# Fitting a nanobody to the β-strand face of a DUF3168 protein

A surface built largely from β-strands poses a mixed chemical problem. Its exposed hydrophobic side chains can be covered by nonpolar groups, but the amides, acids and backbone atoms among them need hydrogen-bonding partners once water is displaced. The target here, a DUF3168 domain-containing protein from the Terrabacteria group, offered such a surface, bordered by loops, to a 113-residue nanobody. All structures were predicted, and each effect came from comparing modelled interfaces rather than from measurement.

Target sequence: MYLEKLRNTLLSVVPKVFYATNEYDNEDNAEPPFIVFQEISKRASVFAEDKPVFYMSTIQITLVTKKKDPALETKLKTTLLKNGYTPQNLSEFRNEDGSINKIYEVRLEEI

Starting nanobody: QVQLVESGGGLVQPGRSLRLSCAASGYTYRPALMAWYRQAPGKQRELVASILIFNIKSYADSVKGRFTISRDNGKNTVYLQMNSLKPEDTAVYYCNVNLTGYWGQGTQVTVSS

A model of the two together, with the target as the first chain:
């Protein structure tokens, strides 16, 4: 639910966006480019009357491209910034087939 | 609570094989990325292999062709098959999920004559 805006933002960058789940029926045999995203932590950040008021979530976003694609990486970062997200670079890996994983994190506050 | 339990390490002669396993628990969803790292004495922890959803794999140059990462579909278990082991592979091996700061105890691999 709170990730719907993020999902739509990512879909404006590439046509294939996957939320990582145990549900294999949601997975196409995906050919790059595509994005996988997943919430990796959530914690309460502000309390009122011993109840959480704000939560902070860390979302990991992996862009997979056929080869190093700086233009698409820039498009992703710019699009995230335009939509109120602040992506932090986490890592980059080259895969066996020559494709590239570029991994970012964003932090989200939700009520 | 997240837990990572590595196993399968040991002392072996050069040229032999070992298979490492890691059971990851405490996750609501299957992790998108699982990985093996290693740390030799006096060195930084380094990425050895990773596996993303759709079985997309990456390897450090030093292990390509000798090591194979895999995971059990529908389970949070990742494996590292290590063939043609060399003394330079001696390290504590750790699994990791989603490149987080959560680490298990690791499993010692020692390759020595």
């Amino acid at each position: 639910m709170y990730l719907e805006k993020l999902r739509n933002t990512l879909l404006s960058v590439v046509p294939k966006v996957f939320y990582a789940t145990n549900e294999y029926d949601n997975e196409d045999n995906a050919e790059p480019p595509f994005i996988v995203f997943q919430e990796i932590s959530k914690r309460a950040s502000v309390f009122a009357e011993d109840k959480p008021v704000f939560y902070m979530s860390t979302i990991q976003i992996t862009l997979v491209t056929k080869k190093k694609d700086p233009a698409l990486e820039t498009k992703l970062k710019t699009t995230l910034l335009k939509n109120g997200y602040t992506p932090q670079n986490l890592s980059e890996f080259r895969n066996e087939d020559g494709s590239i994983n570029k991994i970012y994190e964003v932090r989200l506050e939700e009520i | 609570q997240v837990q990572l339990v590595e196993s399968g390490g040991g002392l072996v002669q050069p040229g032999r094989s070992l298979r490492l396993s890691c059971a990851a628990s405490g996750y609501t969803y299957r992790p998108a990325l699982m990985a093996w790292y290693r740390q030799a004495p006096g060195k930084q922890r380094e990425l050895v292999a990773s596996i993303l959803i759709f079985n997309i794999k990456s390897y450090a140059d030093s292990v390509k062709g000798r090591f194979t990462i895999s995971r059990d579909n529908g389970k949070n278990t990742v494996y590292l098959q290590m063939n043609s082991l060399k003394p330079e592979d001696t390290a504590v091996y750790y699994c990791n999920v989603n490149l987080t700061g959560y680490w298990g105890q690791g499993t010692q691999v020692t390759v020595s004559s």

Residues are numbered sequentially along each chain, not by an antibody scheme. The starting design engaged the target through all three of its binding loops, CDR1, CDR2 and CDR3. Each variant carried two changes to the nanobody and was compared with its parent, the best design at that point. Explanations are inferences from the modelled contacts.

## Ser58→Trp + Leu99→Val

Introducing Ser58→Trp + Leu99→Val greatly decreased the predicted affinity. In the parent, Ser58 of CDR2 lay against target Phe93 and hydrogen-bonded to the backbone of target Arg94, while Leu99 of CDR3 touched target Leu90. The variant could not be placed reliably. Tryptophan may have crowded a site suited to a small hydroxyl, and valine has less reach than leucine.

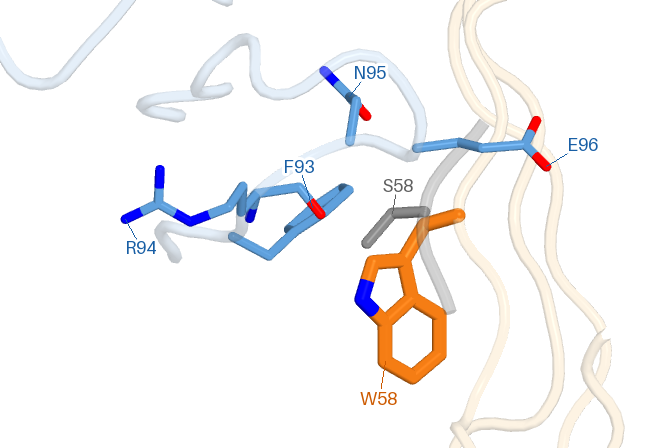
Ser58→Trp near target Phe93 and Arg94, with the old side chain in gray, the new one in orange and target residues in blue. These views use one predicted model apiece and draw its polar contacts as dashes; a bond that most other predictions lack is treated as absent in the text.

## Leu52→Gly + Phe54→Ile

For Leu52→Gly + Phe54→Ile, the model expected binding to fall sharply. Both positions lie in CDR2, where Leu52 had met target Thr62 and Phe54 had rested among target Phe18, Glu27, Ala30 and Phe34. No dependable complex emerged, plausibly because losing a whole side chain and an aromatic ring left too little nonpolar surface.

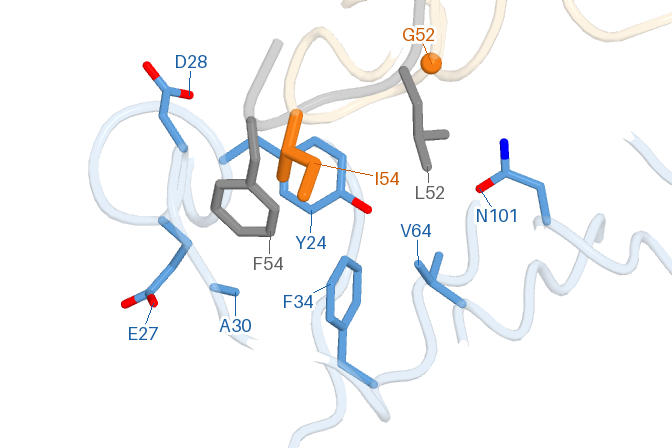
Leu52→Gly + Phe54→Ile with target Tyr24, Ala30, Phe34 and Val64.

## Tyr29→Arg + Pro31→His

Once Tyr29→Arg + Pro31→His was introduced, the predicted interaction strengthened. In CDR1, Tyr29 had leaned on target Tyr19 and Thr21, whereas arginine hydrogen-bonded to the backbone of Thr21. His31, like the proline, only grazed target Gln38. The binder's Arg30 gained a bond to the backbone of target Ala20, although its own backbone lost one to target Asn22. Long hydrogen-bond donors may suit this loop's exposed carbonyls. The variant became the parent.

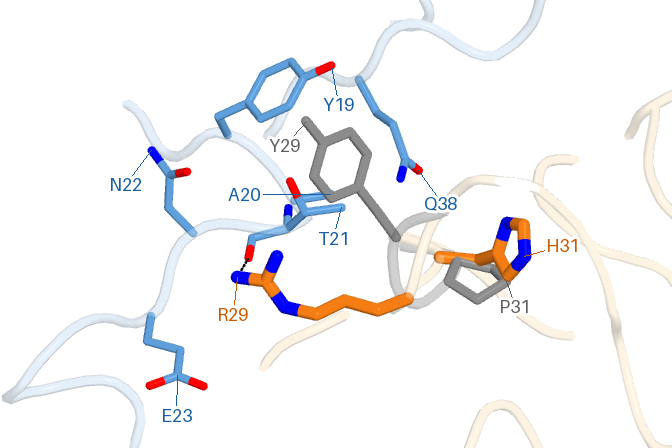
Tyr29→Arg + Pro31→His beside target Tyr19, Ala20, Thr21 and Gln38.

## Ala32→Phe + Leu52→Ile

The Ala32→Phe + Leu52→Ile variant was predicted to perform far worse than the parent. Phe32 in CDR1 kept the alanine's backbone hydrogen bond to target Gln38 and reached target Val36 and Thr62. Ile52, however, gave up the leucine's contact with Thr62 and only brushed target Val64, Asn95 and Asn101. The binder's Arg30 also lost its bond to target Ala20. The new ring may have intruded on space that leucine had filled better.

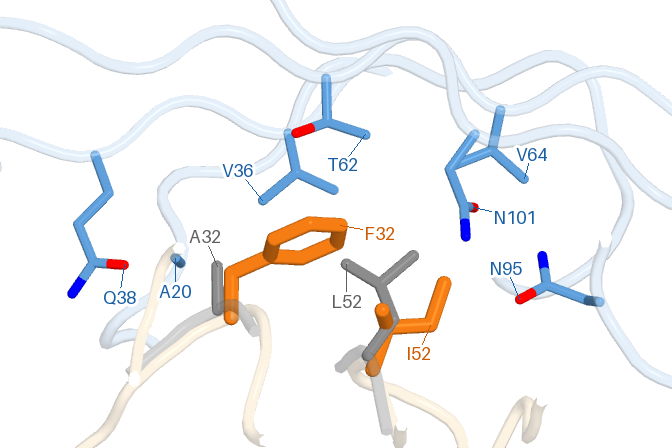
Ala32→Phe + Leu52→Ile with target Val36, Gln38, Thr62 and Val64.

## Ser50→Ile + Tyr59→Thr

Variant Ser50→Ile + Tyr59→Thr was modelled as affinity-lowering. In CDR2, Ile50 touched target Phe93 as serine had, and Thr59 replaced the tyrosine's packing against target Glu96 with a hydrogen bond. The binder's Arg29 gained a salt bridge to target Glu23. These contacts do not readily explain the decline, although exposed polar bonds often add little because water competes for them.

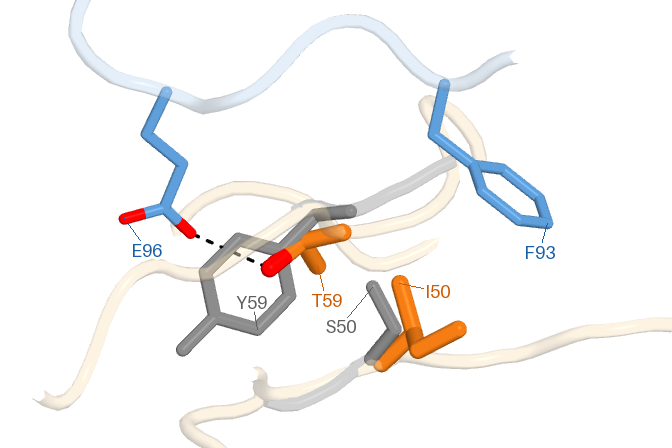
Ser50→Ile + Tyr59→Thr beside target Phe93 and Glu96.

## Ile53→Phe + Ser58→Val

For the binder carrying Ile53→Phe + Ser58→Val, the predicted association was strongly disfavored relative to the parent. Ile53 of CDR2 had fitted against target Ala20 and Val36, where a rigid ring might be hard to accommodate. Valine lacks the hydroxyl with which Ser58 had bonded to the backbone of target Arg94. The binding orientation became uncertain.

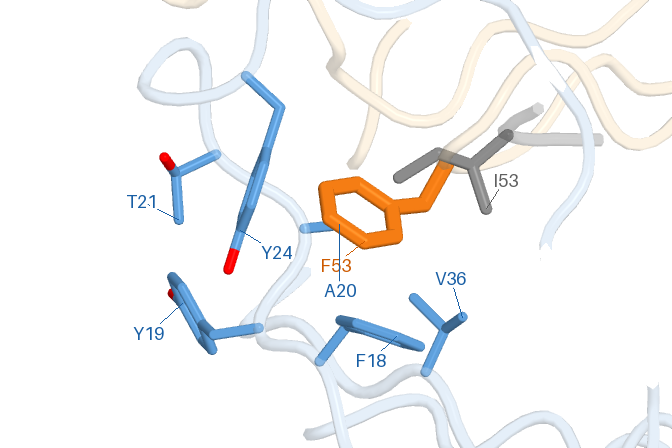
Ile53→Phe near target Ala20, Tyr24 and Val36.

## Thr28→Arg + Arg29→Ser

Introducing Thr28→Arg + Arg29→Ser decreased the computed affinity. Thr28 had only skimmed target Thr21 and Gln38, and neither new CDR1 side chain held a lasting contact. The bonds from binder Arg29 and Arg30 to the backbone of target Thr21 and Ala20 disappeared, although binder Ile53 gained contact with target Tyr24. Moving the arginine by one position preserved the charge, so placement probably mattered more than charge alone.

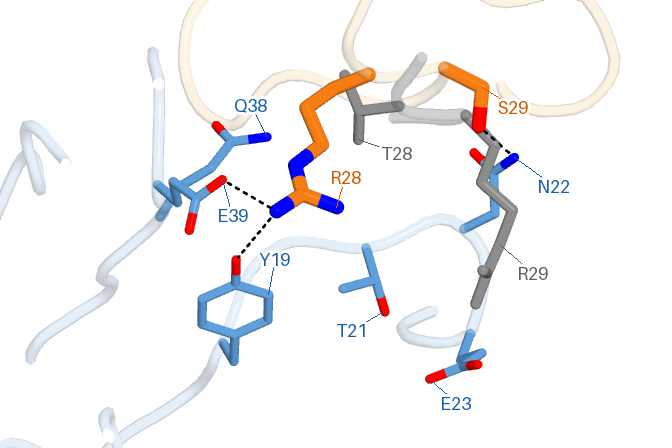
Thr28→Arg + Arg29→Ser with target Thr21, Glu23 and Gln38.

## Ile56→Leu + Thr100→Asp

For Ile56→Leu + Thr100→Asp, binding was expected to drop steeply. Ile56 in CDR2 had spanned target Phe34 and Asn95, but leucine retained only Asn95. Asp100 in CDR3, like threonine, remained at the fringe of target Ile40. Binder Lys57 gained packing against target Glu96, while binder Arg30 lost its bond to target Ala20. Either the shifted branch point or an acid near a hydrophobic side chain could have been costly.

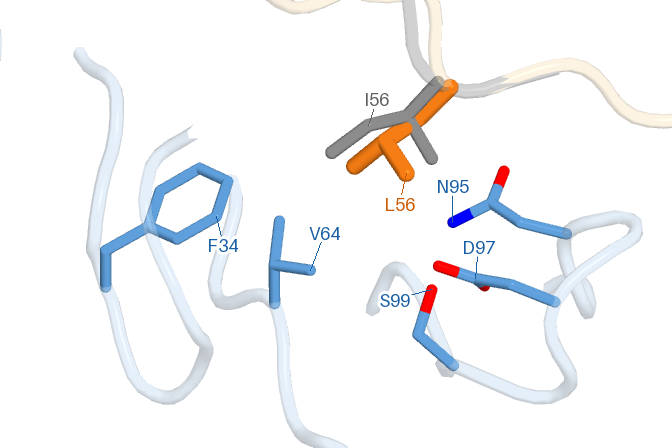
Ile56→Leu near target Phe34, Val64 and Asn95.

## Ala32→Asp + Ile53→Phe

With Ala32→Asp + Ile53→Phe in place, the modelled interaction weakened greatly. No reliable arrangement was found. Ala32 had bonded through its backbone to target Gln38, and a carboxylate so near the target would probably be stripped of water without compensation. Phenylalanine again replaced the isoleucine beside target Ala20 and Val36, and may have added a steric cost.

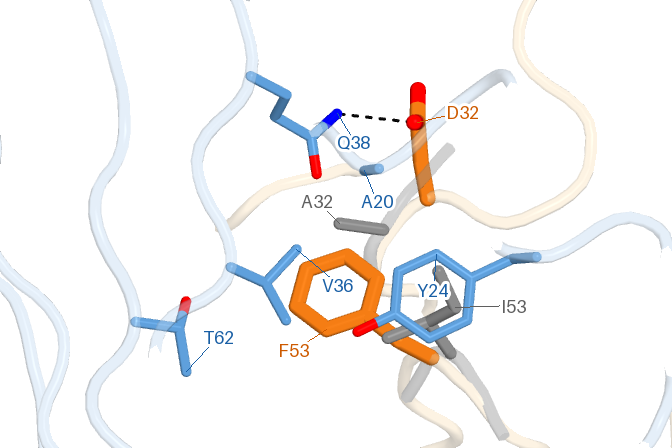
Ala32→Asp + Ile53→Phe with target Ala20, Val36, Gln38 and Thr62.

## Arg30→Trp + Ile53→Met

In the model, the Arg30→Trp + Ile53→Met variant performed better than the parent. Arg30 had hydrogen-bonded to the backbone of target Ala20 and Asn22. Tryptophan instead lay across target Ala20, Thr21, Asn22 and Tyr24, keeping the main-chain bond to target Gln38. Met53 preserved the isoleucine's contacts with target Ala20 and Val36 and added Thr21 and Tyr24.

Elsewhere, binder Thr28 settled against target Gln38, and the backbone of binder Phe54 bonded to target Tyr24. A broad ring and a flexible nonpolar chain appeared to enclose the target loop together, though their contributions could not be separated. This variant became the parent.

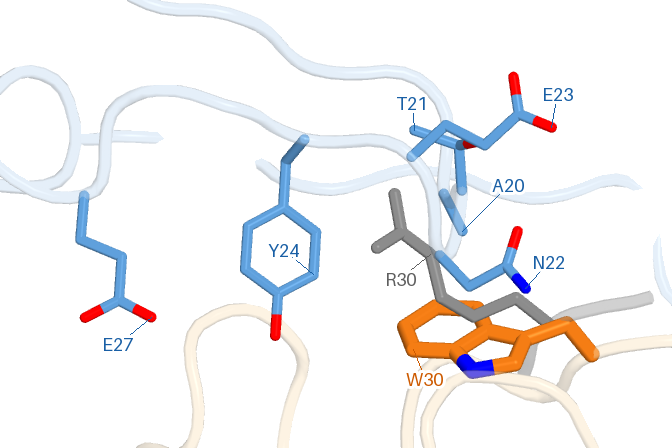
Arg30→Trp beside target Ala20, Thr21, Asn22 and Tyr24.

## Trp30→Asn + Lys57→Ala

Variant Trp30→Asn + Lys57→Ala was predicted to lower affinity. Asn30 touched target Thr21 and bonded to its backbone, but covered much less of the loop than tryptophan. Ala57 in CDR2 retained the main-chain hydrogen bond to target Glu96, which requires no particular side chain. Binder Phe54 gained contact with target Glu27 but lost its bond to Tyr24, and binder Thr28 loosened from target Gln38. The reduced loop coverage was a plausible cause.

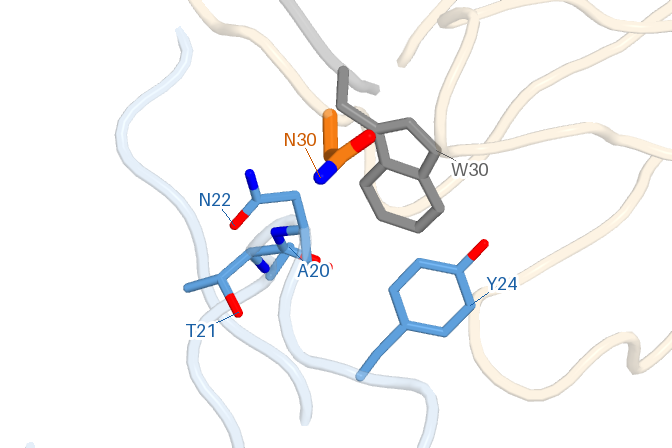
Trp30→Asn beside target Ala20, Thr21, Asn22 and Tyr24.

## Ser50→Leu + Leu99→Asp

For the binder carrying Ser50→Leu + Leu99→Asp, the computed association was far less favorable than the parent's. The model could not settle on a binding mode. Leu99 had lain against target Leu90 and Ile103, hydrophobic neighbors that offer a carboxylate no partner. Leucine at position 50 may also have needed more room than serine beside target Phe93.

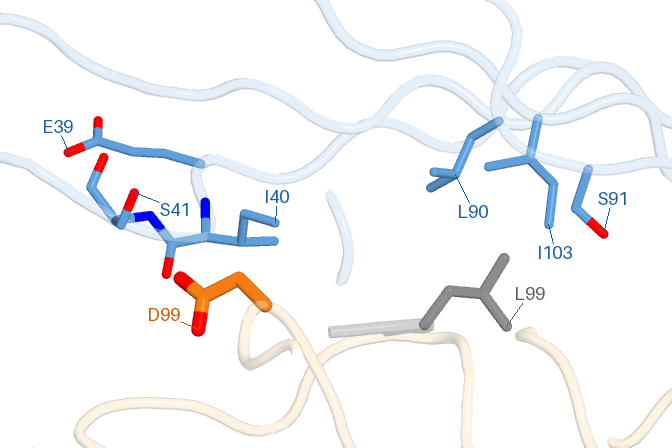
Leu99→Asp, laid onto the parent's pose, near target Ile40, Leu90 and Ile103.

## Leu33→Phe + Leu99→Met

Introducing Leu33→Phe + Leu99→Met sharply reduced the predicted affinity. Phe33 in CDR1 still met target Phe93, and Met99 added target Ser91 and Phe93 to the leucine's contacts with Leu90 and Ile103. However, binder Trp30 and Phe54 lost their contact and backbone bond, respectively, with target Tyr24, and binder Thr28 eased off target Gln38. Extra bulk around Phe93 may have shifted the nanobody at the expense of its fit elsewhere.

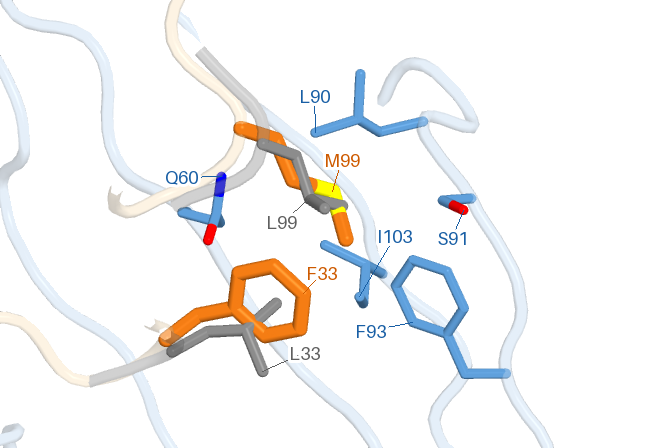
Leu33→Phe + Leu99→Met with target Leu90, Ser91, Phe93 and Ile103.

## Ser58→Val + Asn98→Gln

For Ser58→Val + Asn98→Gln, the model anticipated a large fall in binding. Asn98 of CDR3 had hydrogen-bonded to target Gln38, touched Ile40 and bonded through its backbone to Gln60. Glutamine's extra methylene could misalign that network, while valine again removed the hydroxyl facing target Arg94. The variant had no well-defined position on the target.

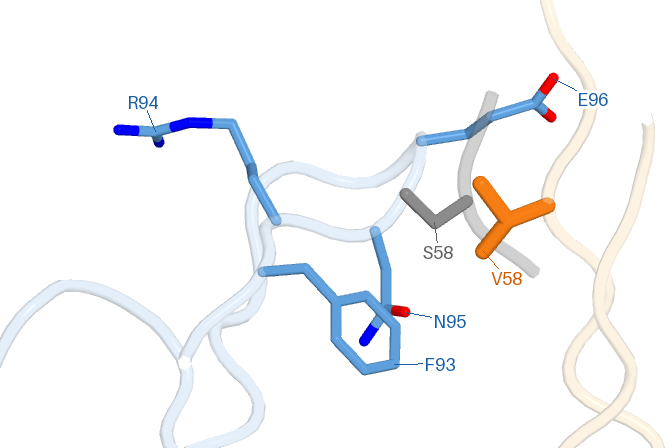
Ser58→Val near target Phe93, Arg94, Asn95 and Glu96.

## Tyr27→Ser + Phe54→Leu

After Tyr27→Ser + Phe54→Leu, the predicted interaction weakened. Tyr27 of CDR1 had stretched along the target strand from Glu39 to Lys42 and hydrogen-bonded to Glu39, whereas serine made no persistent contact. Leu54 kept target Phe18 and Phe34 and gained Glu27, but lost Tyr24 and Ala30. Binder Met53 reached target Phe18, while binder Trp30 and Thr28 drew back from target Tyr24 and Gln38. Both smaller side chains probably left useful surface uncovered.

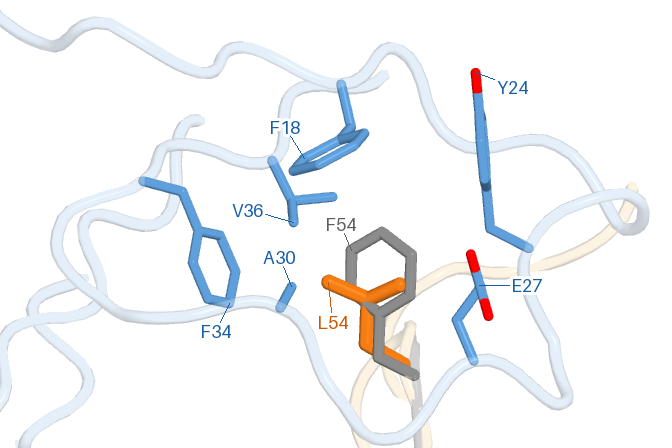
Phe54→Leu among target Phe18, Tyr24, Ala30 and Phe34.

## Phe54→Tyr + Lys57→Arg

The Phe54→Tyr + Lys57→Arg variant was computed to perform much worse than the parent. Tyr54 still touched target Phe18, Tyr24, Ala30 and Phe34, but the backbone bond to Tyr24 was gone, as was the packing of binder Thr28 against target Gln38. Arg57 kept the main-chain bond to target Glu96. A hydroxyl may fit poorly in this largely nonpolar pocket, although such modest contact differences do not account for the size of the loss.

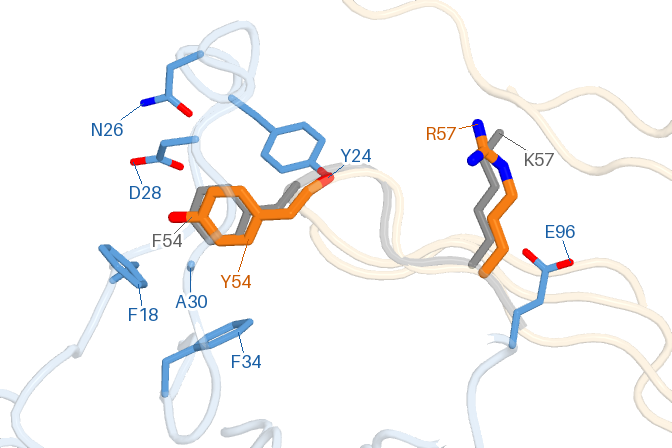
Phe54→Tyr + Lys57→Arg with target Phe18, Tyr24, Phe34 and Glu96.

## Tyr27→His + Thr28→Ala

Variant Tyr27→His + Thr28→Ala was modelled as roughly affinity-preserving. Histidine reproduced the tyrosine's hydrogen bond to target Glu39 and its contacts from Glu39 to Lys42, suggesting that a smaller polar ring could serve here. Ala28 only grazed target Gln38, where threonine had packed, with no evident net cost. The parent was retained.

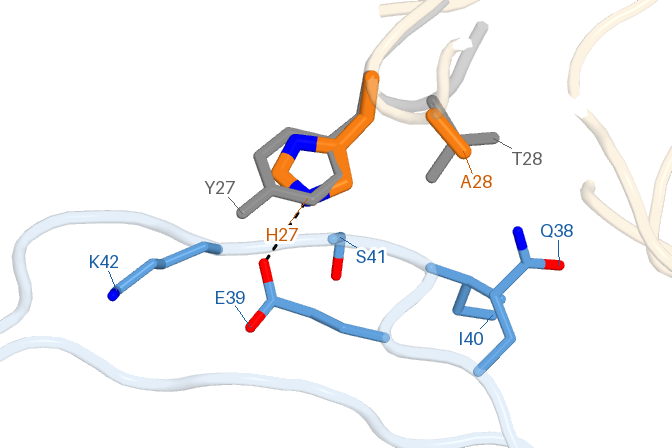
Tyr27→His + Thr28→Ala along target Gln38 to Lys42.

## Ala32→Thr + Leu99→Val

For the binder carrying Ala32→Thr + Leu99→Val, the modelled association was heavily disfavored. Thr32 added contact with target Val36 and a side-chain hydrogen bond to Gln38. Val99, however, touched target Ser91 in place of Leu90 and Ile103. Binder Trp30 no longer reached target Tyr24, binder Phe54 lost its bond there, and binder Ser58 parted from target Phe93. The local gains apparently could not offset a poorer overall fit.

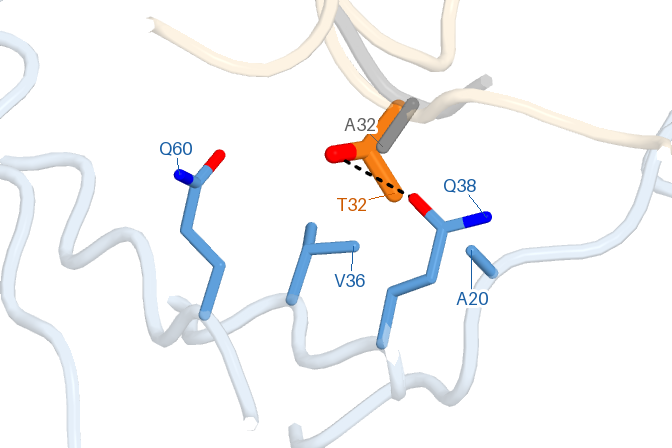
Ala32→Thr near target Ala20, Val36, Gln38 and Gln60.

## Tyr27→Trp + Met53→Asn

Introducing Tyr27→Trp + Met53→Asn greatly lowered the expected affinity. The complex could not be modelled with confidence. Asparagine put a short polar group where methionine had bridged target Ala20, Thr21, Tyr24 and Val36, and tryptophan may not have matched the tyrosine's fit along the target's Glu39 strand.

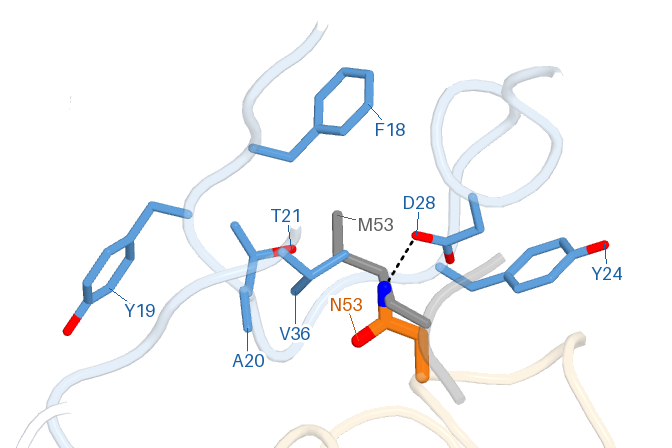
Met53→Asn near target Ala20, Thr21, Tyr24 and Val36.

## The resulting design

The best design carried Tyr29→Arg + Pro31→His and Arg30→Trp + Ile53→Met. It was predicted to bind better than the starting nanobody, with a confidently modelled interface. That interface included two framework residues, Leu47 against target Phe93 and Asn73, whose backbone bonded to target Asn22.

Final nanobody: QVQLVESGGGLVQPGRSLRLSCAASGYTRWHALMAWYRQAPGKQRELVASILMFNIKSYADSVKGRFTISRDNGKNTVYLQMNSLKPEDTAVYYCNVNLTGYWGQGTQVTVSS

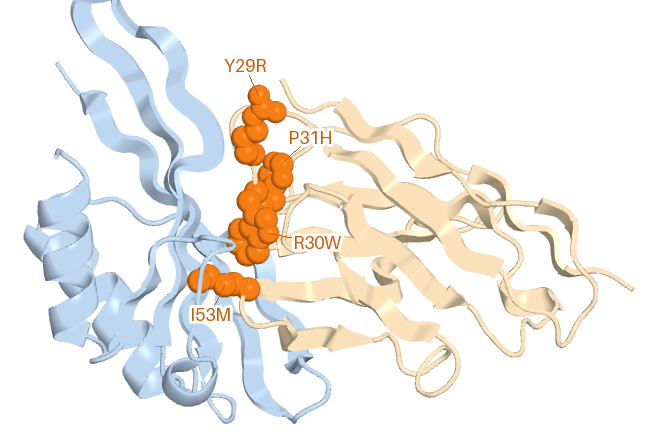
The final complex, with the target in pale blue, the binder in pale orange and side chains that differ from the start as orange spheres.

## What the target asks of a binder

Because changes came in pairs, preferences at single positions remain inferences. The predictions favored broad nonpolar coverage of the target loop from Ala20 to Tyr24, supplied by a large aromatic at binder position 30 and a flexible hydrophobic chain at 53. They also favored phenylalanine at 54 and isoleucine at 56 beside target Phe34, leucine at 52 against target Thr62, and leucine at 99 against target Leu90 and Ile103. At 27, a ring able to hydrogen-bond, either tyrosine or histidine, suited the target's Glu39 strand.

Elsewhere the predictions favored compact residues that preserved existing contacts: alanine at 32 and asparagine at 98 by target Gln38, and serines at 50 and 58 with leucine at 33 around target Phe93. They argued against enlarging these residues, placing acids at 32 or 99, or making 53 or 54 more polar. Added local contacts were no guarantee of better predicted binding, particularly when the hold on target Tyr24 loosened.